The target is a single-stranded DNA-binding protein from an Erysipelotrichia bacterium, and the sequence shown may be only one of its domains. The binder is an antibody Fv, a VH paired with a VL, and residues are numbered sequentially along each chain shown.

Target: MISDIVVTGTLGKKINSYLRELIIENFNNLTAKKENFIIPIADWFKNENGKFHNLKEGTFVFIRGRIESEAEIGLYVVAETLEIYSYGHVSSM

Starting design: VH: EVQLAESGGGLVQPGGSLRLSCAASGFTLSRYTMHWVRQVTGNGLEWVSTIRASGSTYYSDSVKGRFTVSRENAKNALFLQINGLRAGDTAVYYCARFRTLSVPALDLWGRGTLVTVSS VL: DIQMTQSPSSLSASLGDRVTITCRASQTIDSDLNWYQQKPGKAPKLLIYGASNLQIGVPSRFSGSGSGTDFTLTISSLQPEDFATYYCQQGYNPFILTFGQGTRLEIK

Structure prediction before any mutation:
Amino acid sequence: MISDIVVTGTLGKKINSYLRELIIENFNNLTAKKENFIIPIADWFKNENGKFHNLKEGTFVFIRGRIESEAEIGLYVVAETLEIYSYGHVSSM
Amino acid sequence: EVQLAESGGGLVQPGGSLRLSCAASGFTLSRYTMHWVRQVTGNGLEWVSTIRASGSTYYSDSVKGRFTVSRENAKNALFLQINGLRAGDTAVYYCARFRTLSVPALDLWGRGTLVTVSS
Amino acid sequence: DIQMTQSPSSLSASLGDRVTITCRASQTIDSDLNWYQQKPGKAPKLLIYGASNLQIGVPSRFSGSGSGTDFTLTISSLQPEDFATYYCQQGYNPFILTFGQGTRLEIK
Repeated sequence: MISDIVVTGTLGKKINSYLRELIIENFNNLTAKKENFIIPIADWFKNENGKFHNLKEGTFVFIRGRIESEAEIGLYVVAETLEIYSYGHVSSM
Repeated sequence: EVQLAESGGGLVQPGGSLRLSCAASGFTLSRYTMHWVRQVTGNGLEWVSTIRASGSTYYSDSVKGRFTVSRENAKNALFLQINGLRAGDTAVYYCARFRTLSVPALDLWGRGTLVTVSS
Repeated sequence: DIQMTQSPSSLSASLGDRVTITCRASQTIDSDLNWYQQKPGKAPKLLIYGASNLQIGVPSRFSGSGSGTDFTLTISSLQPEDFATYYCQQGYNPFILTFGQGTRLEIK
């Protein structure tokens, strides 16, 4: 495993059949403003553990995974575990 | 010009081994997912093996345990070690590039190299 | 394992004809279906990716449609250079591929 990362954010638009936007809101201490960042996350294992590609836009998720790189796409996160954060509960996928 | 060129095919006895090579030019091979696909004369295409940019490998059930895909970044080349060869392994072997997750298809193919397993 | 079945296995057609080739998957593959053309003695060439997207340099007479399990390749007006074998290929898991058995298109 080249990397081990934890990230939380809101699922955005599908980029393609395998990748989807993850919208991360960070607070910028220099400007005292909230800033949104978009990172691609992989969803190519769709038929068993990859159902998050079909989750609604706006779903809040907790992802543990790794960073991979591919030509022309660049860096993206491969989800190894994904939890759906709903009001009062956390669900695993 | 982006190109793939296979080599290392030939005539081999049953149970024998060959090492197939695929040289890439015009792009950095290690940044792409690469596939090996074979074709028996007059028949269809059969997927054989995959190596991801990450180095993860996948094999069809028909070759698992006998074939090993690898690459050498310094040579910009993909390899397929084929052991325990059987008559059913006689085919033209292609290497092919998976373009990207946004164009999720084999957009670049070599010309193929023929492997013949004598009876 | 995802199986891909093409119809017909072979087809004879005249220049200018509209030709339709179908491909069926054993389970839903969403739109993760590619089409390739192979001429005798040549490597396959990508025509269409993601069911309906035309690869750069492919003539507009080629089109693809379908999603789920049923897919179609259409050639709107057959040209002499279109006589070839056509393969569909699923990429639901992009690292483990399956090809259809092929459809051979011949001049009548």

Every structure and every verdict on binding below was computed; nothing was measured in a laboratory.

### Trial 1: VH Y32→W and VH P104→Y

The first mutant combined Y32→W in CDR-H1 with P104→Y in CDR-H3. Against the target, it was predicted to perform far worse than the starting design, which therefore remained the best design so far. In that design, VH Y32 packed against the target's A71 and VH P104 against the target's Y18. With both mutations in place, no reliable placement of the binder was predicted, so neither new side chain had a contact that could be trusted. Both mutations added bulk, and one possible reason is that the larger rings did not fit. The pair was tested together, so the blame cannot be divided.

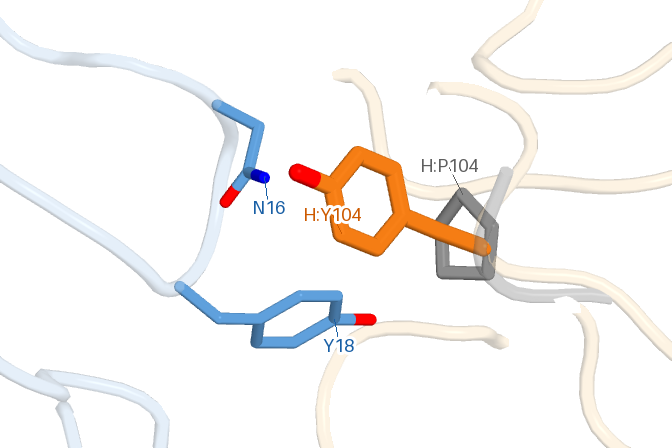
VH P104→Y modelled onto the earlier design's pose, with the target's N16 and Y18. In every panel, a dashed line is a polar contact in that particular model; the text counts only contacts that most of the models share.

### Trial 2: VH A53→P and VL G91→N

This mutant carried A53→P in CDR-H2 and G91→N in CDR-L3. With both in place, the best design so far was predicted to be outperformed as a binder of the target, and the mutant took its place. VH A53 had only grazed the target's S69, whereas P53 packed on E70. VL G91 had bonded to the target's Y18 through its backbone; N91 kept that bond and added a second hydrogen bond to the same residue. Asparagine has a polar side chain where glycine has none, which probably accounts for the extra bond. There were losses too: VL D30 gave up a salt bridge with K46, and VL N93 its packing on F45. Which mutation mattered more is unknown.

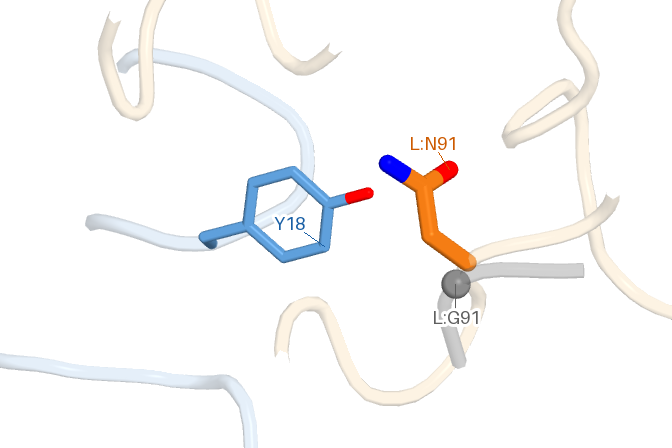
VL G91→N beside the target's Y18.

### Trial 3: VH R31→Q and VH P104→I

Here R31→Q in CDR-H1 was paired with P104→I in CDR-H3. As a mutant of the best design so far, this was predicted to be a much weaker binder, and it was not carried forward. VH R31 had joined its backbone to the backbone of the target's A71 and also packed on that residue, while VH P104 rested on Y18. In the mutant the predicted pose was too uncertain to assign contacts to either Q31 or I104. The earlier contacts do not explain so large a drop: a backbone bond does not depend directly on the side chain, and isoleucine is as nonpolar as proline.

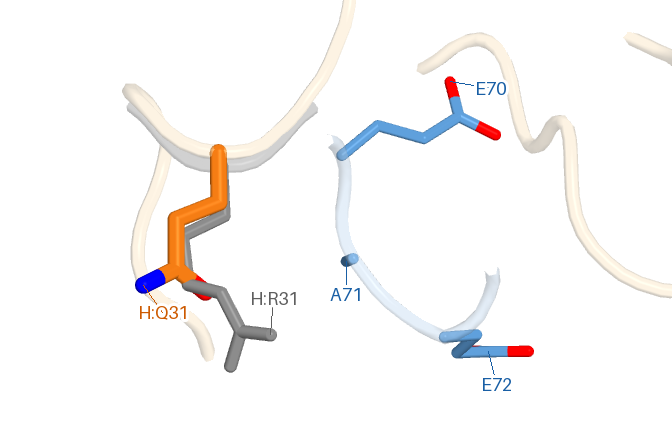
VH R31→Q modelled onto the earlier design's pose, with the target's E70, A71 and E72.

### Trial 4: VH P53→V and VL F95→Q

This mutant replaced the recently gained P53 of CDR-H2 with valine and made F95→Q in CDR-L3. The predicted effect on binding was strongly detrimental, so P53 and F95 both stayed. The contacts themselves changed little. VH P53 had packed on the target's E70, and V53 touched both S69 and E70. VL F95 had packed on W44, and Q95 still did. VH R52 even moved out of the neighborhood of the like-charged R66. A plausible reason lies in the quality of one contact: glutamine is polar and lacks the aromatic ring that phenylalanine offered to a tryptophan. The contact list alone does not account for the size of the loss.

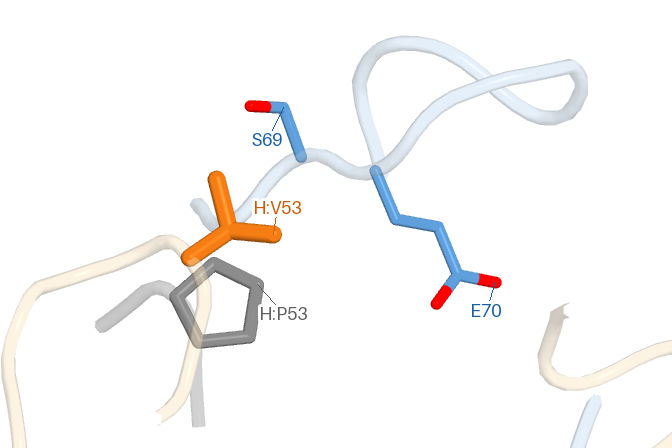
VH P53→V with the target's S69 and E70.

### Trial 5: VH R52→W, VH T100→G and VL N93→D

Three mutations came together: R52→W in CDR-H2, T100→G in CDR-H3 and N93→D in CDR-L3. With them, the binder was expected to end up binding far worse, and the best design so far was unchanged. VH R52 had formed a salt bridge with the target's E68 and packed on W44, despite lying close to the like-charged R66. VH T100 had packed on E72 and I73, while VL N93 had no steady contact. No dependable pose was predicted for the mutant. Tryptophan carries no charge, so it could not replace arginine's salt bridge with E68, and this probably contributed. Glycine also removed the side chain at VH 100, so the fault may be shared.

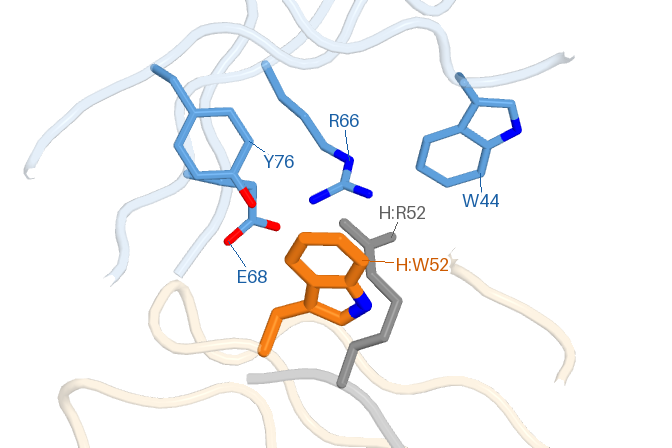
VH R52→W with the target's W44, R66, E68 and Y76.

### Trial 6: VH S56→D and VH T100→I

This mutant joined S56→D in CDR-H2 to T100→I in CDR-H3. With both made, the binder was predicted to bind the target better, and it became the best design so far. VH S56 had no steady contact; D56 formed a salt bridge with the target's R66, though it also sat near the like-charged E68. VH T100 had packed on E72 and I73, whereas I100 packed on W44, E70 and I73 and bonded through its backbone to N16. Nearby, VH T33 gained hydrogen bonds to E70, while VH L101 moved off Y18, L19 and W44 and onto E72. Isoleucine is larger and more nonpolar than threonine, which suits packing against W44 and I73. The two mutations were not separated here.

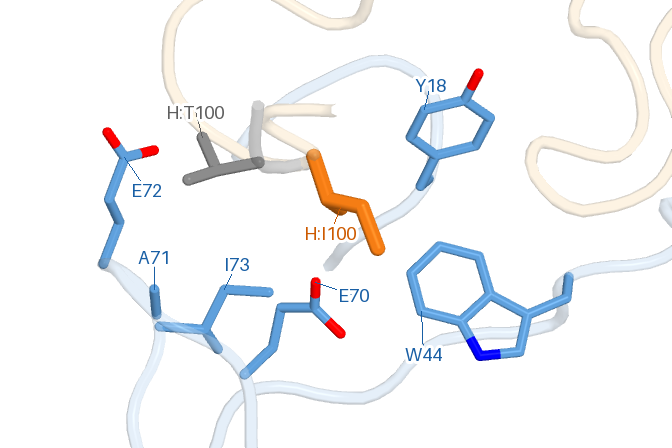
VH T100→I with the target's Y18, W44, E70, A71, E72 and I73.

### Trial 7: VH I100→F, VH D107→K and VL Q55→H

The next mutant carried I100→F and D107→K, both in CDR-H3, and Q55→H in CDR-L2. Against the target, it was predicted to perform worse than the best design so far, which was kept. VH I100 had packed on W44, E70 and I73, with a backbone bond to N16. F100 kept all of this, added packing on Y18 and gained a backbone bond to E72. VH L101 exchanged its backbone bond to N16 for one to E72. Neither VH 107 nor VL 55 had a steady target contact before or after. On contacts alone the mutant looked at least as good, so they do not explain the result; a count of contacts says nothing of any strain needed to make them.

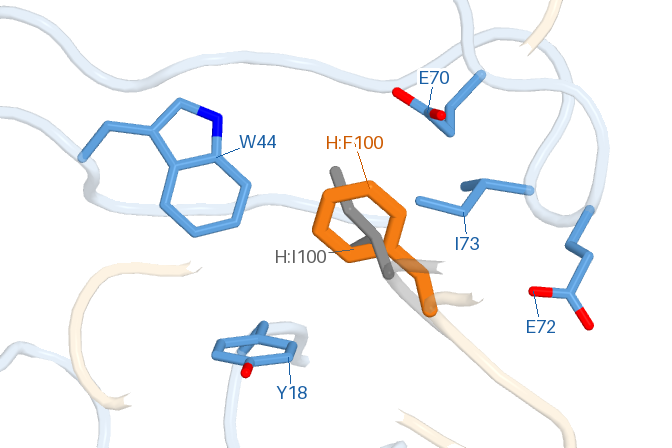
VH I100→F with the target's Y18, W44, E70, E72 and I73.

### Trial 8: VH R31→Q and VH L101→K

R31→Q in CDR-H1 was tried again, now with L101→K in CDR-H3. The best design so far was predicted to remain by far the better binder of the target. In it, VH R31 held A71 through a backbone-to-backbone bond and by packing, while VH L101 bonded to N16 through its backbone and packed on E72 and I73. The mutant had no trustworthy predicted pose. Lysine's charge is a poor match for the nonpolar I73, a likely part of the trouble, although R31→Q was present as well.

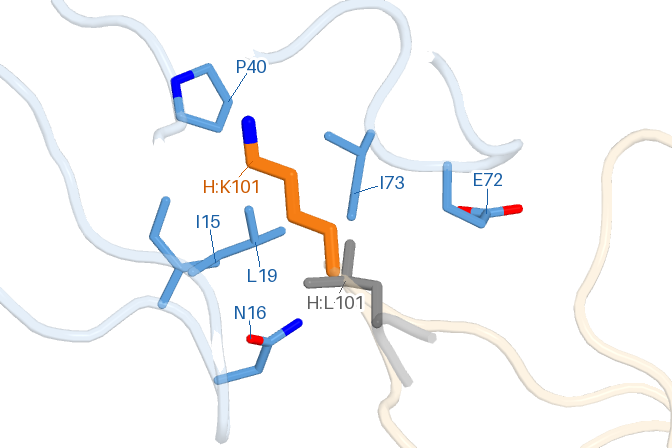
VH L101→K with the target's I15, N16, L19, P40, E72 and I73.

### Trial 9: VH R31→K and VH Y32→F

Two neighbors in CDR-H1 changed together: R31→K and Y32→F. As a mutant of the best design so far, this was predicted to be an equally effective binder, so the earlier design was retained. K31 kept both the backbone-to-backbone bond with the target's A71 and the packing on it, and F32 packed on A71 just as Y32 had. Both mutations were conservative: lysine preserves the positive charge and phenylalanine the aromatic ring. The unchanged contacts fit the unchanged verdict, and suggest that the hydroxyl of Y32 was contributing little.

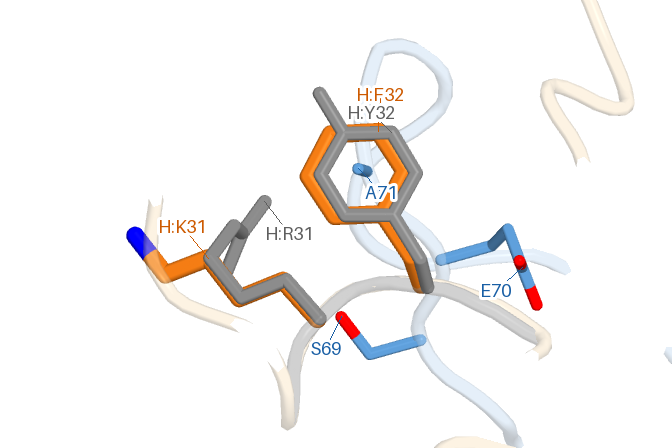
VH R31→K and VH Y32→F with the target's S69, E70 and A71.

### Trial 10: VH R31→Q, VH I100→V and VH P104→I

This mutant combined R31→Q in CDR-H1 with I100→V and P104→I in CDR-H3. The predicted effect on binding was strongly detrimental, and none of the three was carried forward. Beforehand, VH R31 was bonded to and packed on A71, VH I100 covered W44, E70 and I73 while its backbone bonded to N16, and VH P104 made only marginal contact with Y18. Afterwards the predicted placement was not dependable. Valine is smaller than isoleucine and may have covered less of the nonpolar surface, but that seems a modest change for so large a loss, and the three mutations cannot be told apart.

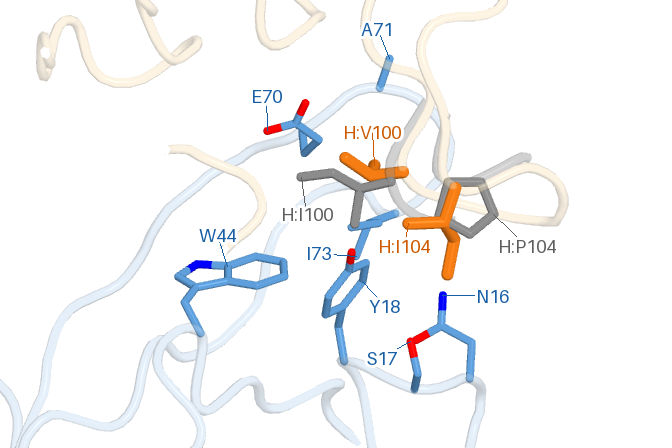
VH I100→V and VH P104→I modelled onto the earlier design's pose, with the target's N16, S17, Y18, W44, E70, A71 and I73.

### Trial 11: VH R31→E, VH D56→S and VH A105→S

Next came R31→E in CDR-H1, D56→S in CDR-H2 and A105→S in CDR-H3. With these, the binder was expected to end up binding about as well as before, and the best design so far stood. E31 kept the backbone-to-backbone bond and the packing on the target's A71, despite its reversed charge. S56 lost the salt bridge that D56 had made with R66, but also removed a negative charge from beside E68; those effects may have roughly cancelled. VH 105 had no steady contact either way. Small gains appeared elsewhere, with VH P53 reaching S69, VH R99 packing on E72 and VH I100 on Y18.

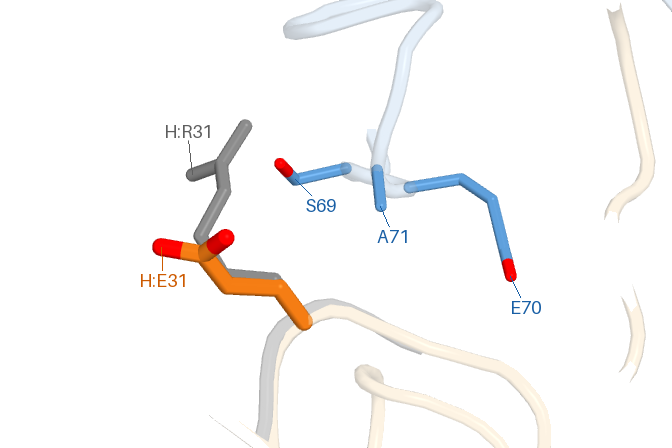
VH R31→E with the target's S69, E70 and A71.

### Trial 12: VH P104→I, VL D30→W and VL Q55→H

This mutant brought together P104→I in CDR-H3, D30→W in CDR-L1 and Q55→H in CDR-L2. With all three made, the binder was predicted to bind the target better, and it became the best design so far. VL D30 had scarcely met K46, whereas W30 packed on S17, K46, G50 and H53. VH P104 had only brushed Y18, whereas I104 packed on both N16 and Y18. VL 55 stayed clear of the target. VH R52 gained a hydrogen bond to Y76 and VH I100 a backbone bond to E72, while VH S102 lost its hydrogen bonds to E72. The likeliest reason is size: both contacting side chains became larger and covered more of the target. Their shares of the gain are unknown.

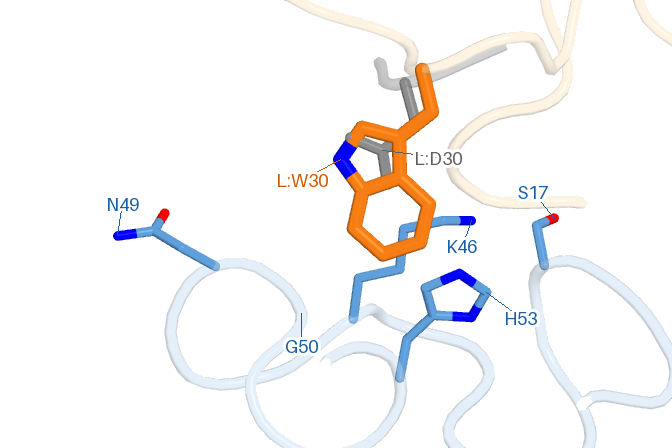
VL D30→W with the target's S17, K46, N49, G50 and H53.

### Trial 13: VH I100→L, VL W30→G and VL D32→Y

The mutations here were I100→L in CDR-H3, with W30→G and D32→Y in CDR-L1. Against the target, the mutant was predicted to perform far worse than the best design so far, which was kept. VL W30 had packed on S17, K46, G50 and H53, and VL D32 had held a hydrogen bond to S17 and a salt bridge with K46. VH I100 had packed on Y18, W44 and E70, with backbone bonds to N16 and E72. No confident arrangement was predicted for the mutant. Glycine has no side chain to pack and tyrosine no negative charge to pair with K46, so the VL probably lost much of its hold, though I100→L may also have contributed.

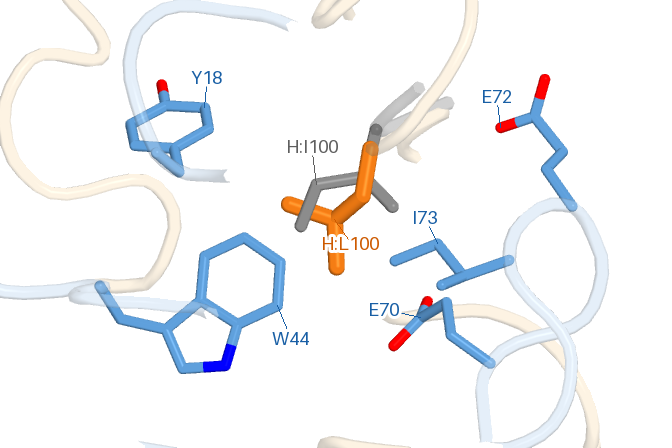
VH I100→L modelled onto the earlier design's pose, with the target's Y18, W44, E70, E72 and I73.

### Trial 14: VH R31→S and VL F95→L

This mutant paired R31→S in CDR-H1 with F95→L in CDR-L3. The best design so far was predicted to remain the better binder of the target, by a plain margin. S31 preserved both the backbone-to-backbone bond and the packing on A71. VL F95 had packed on W44 and F45, but L95 reached only F45. Leucine is nonpolar but not aromatic, and the lost contact with W44 is the clearest candidate for the decline. VH I100 gained packing on I73 as VH L101 lost it.

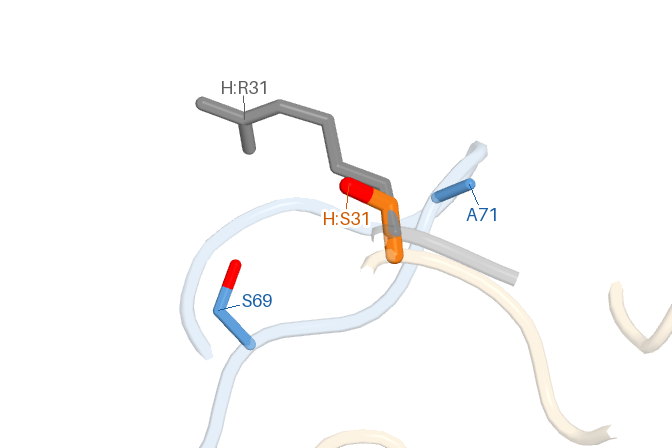
VH R31→S with the target's S69 and A71.

### Trial 15: VL Y92→D and VL P94→Y

Two CDR-L3 positions changed: Y92→D and P94→Y. As a mutant of the best design so far, this was predicted to be a much weaker binder, and it was set aside. VL Y92 had bonded to the target's K46 through its backbone and packed on it, while VL P94 had packed on Y18 and W44. The mutant had no pose that could be relied on. Aspartate could in principle attract K46, but it lacks tyrosine's large ring for packing, and tyrosine is much bulkier than the proline it replaced at VL 94. Either change could have been responsible.

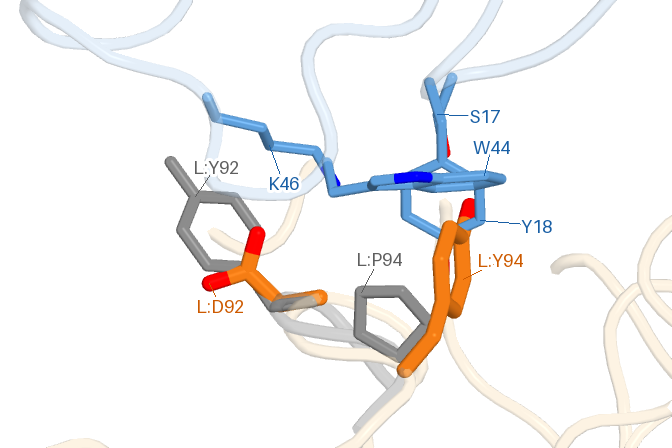
VL P94→Y and VL Y92→D modelled onto the earlier design's pose, with the target's S17, Y18, W44 and K46.

### The final design and its lessons

The best design overall was the mutant from Trial 12, predicted to bind far better than the starting design. It carried A53→P, S56→D, T100→I and P104→I in VH, and D30→W, Q55→H and G91→N in VL.

Final design: VH: EVQLAESGGGLVQPGGSLRLSCAASGFTLSRYTMHWVRQVTGNGLEWVSTIRPSGDTYYSDSVKGRFTVSRENAKNALFLQINGLRAGDTAVYYCARFRILSVIALDLWGRGTLVTVSS VL: DIQMTQSPSSLSASLGDRVTITCRASQTIWSDLNWYQQKPGKAPKLLIYGASNLHIGVPSRFSGSGSGTDFTLTISSLQPEDFATYYCQQNYNPFILTFGQGTRLEIK

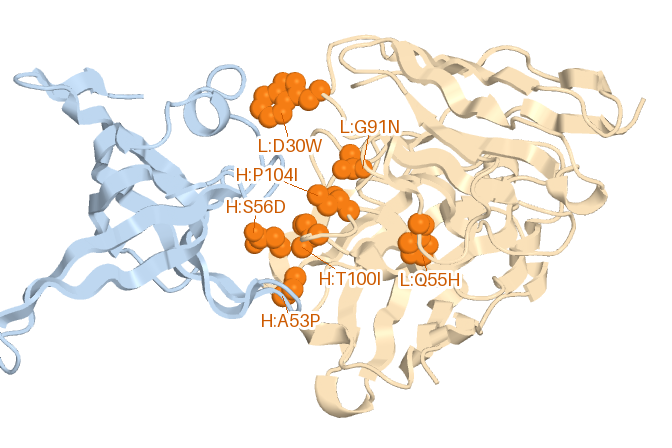
The whole final complex, target in pale blue and binder in pale orange, with the side chains that differ from the start as orange spheres.

The predictions favor a binder that sets nonpolar and aromatic side chains against the target's Y18, W44 and F45, and places charges opposite its charged residues. In CDR-H3, isoleucine was the best choice found at VH 100; glycine, phenylalanine, valine and leucine all appeared in weaker mutants, though never alone. VH L101 should probably stay nonpolar, and VH R99 pairs with E72. Isoleucine at VH 104 made good contact in the final design, yet it also appeared in two failures alongside R31→Q.

In CDR-H2, VH R52 suits E68 and Y76, and VH P53 packs on E70. VH D56 is less certain, since serine was tolerated there in company. In CDR-H1, VH 32 wants an aromatic ring, with phenylalanine serving as well as tyrosine. VH 31 works largely through its backbone: lysine and glutamate were tolerated, while glutamine appeared only in failures, for reasons the contacts do not show.

In the VL, a large aromatic at position 30 and an acid at 32 suit the area around K46, and N91 suits Y18. Y92 and P94 are best left alone on present evidence. F95 should stay aromatic, since glutamine and leucine both came with weaker predicted binding. What to avoid, then, is losing aromatic surface near W44, removing the charges that face E68 and K46, and putting a charge at VH 101. Most of these mutations were tested in groups, so each lesson is a lead to be tested singly.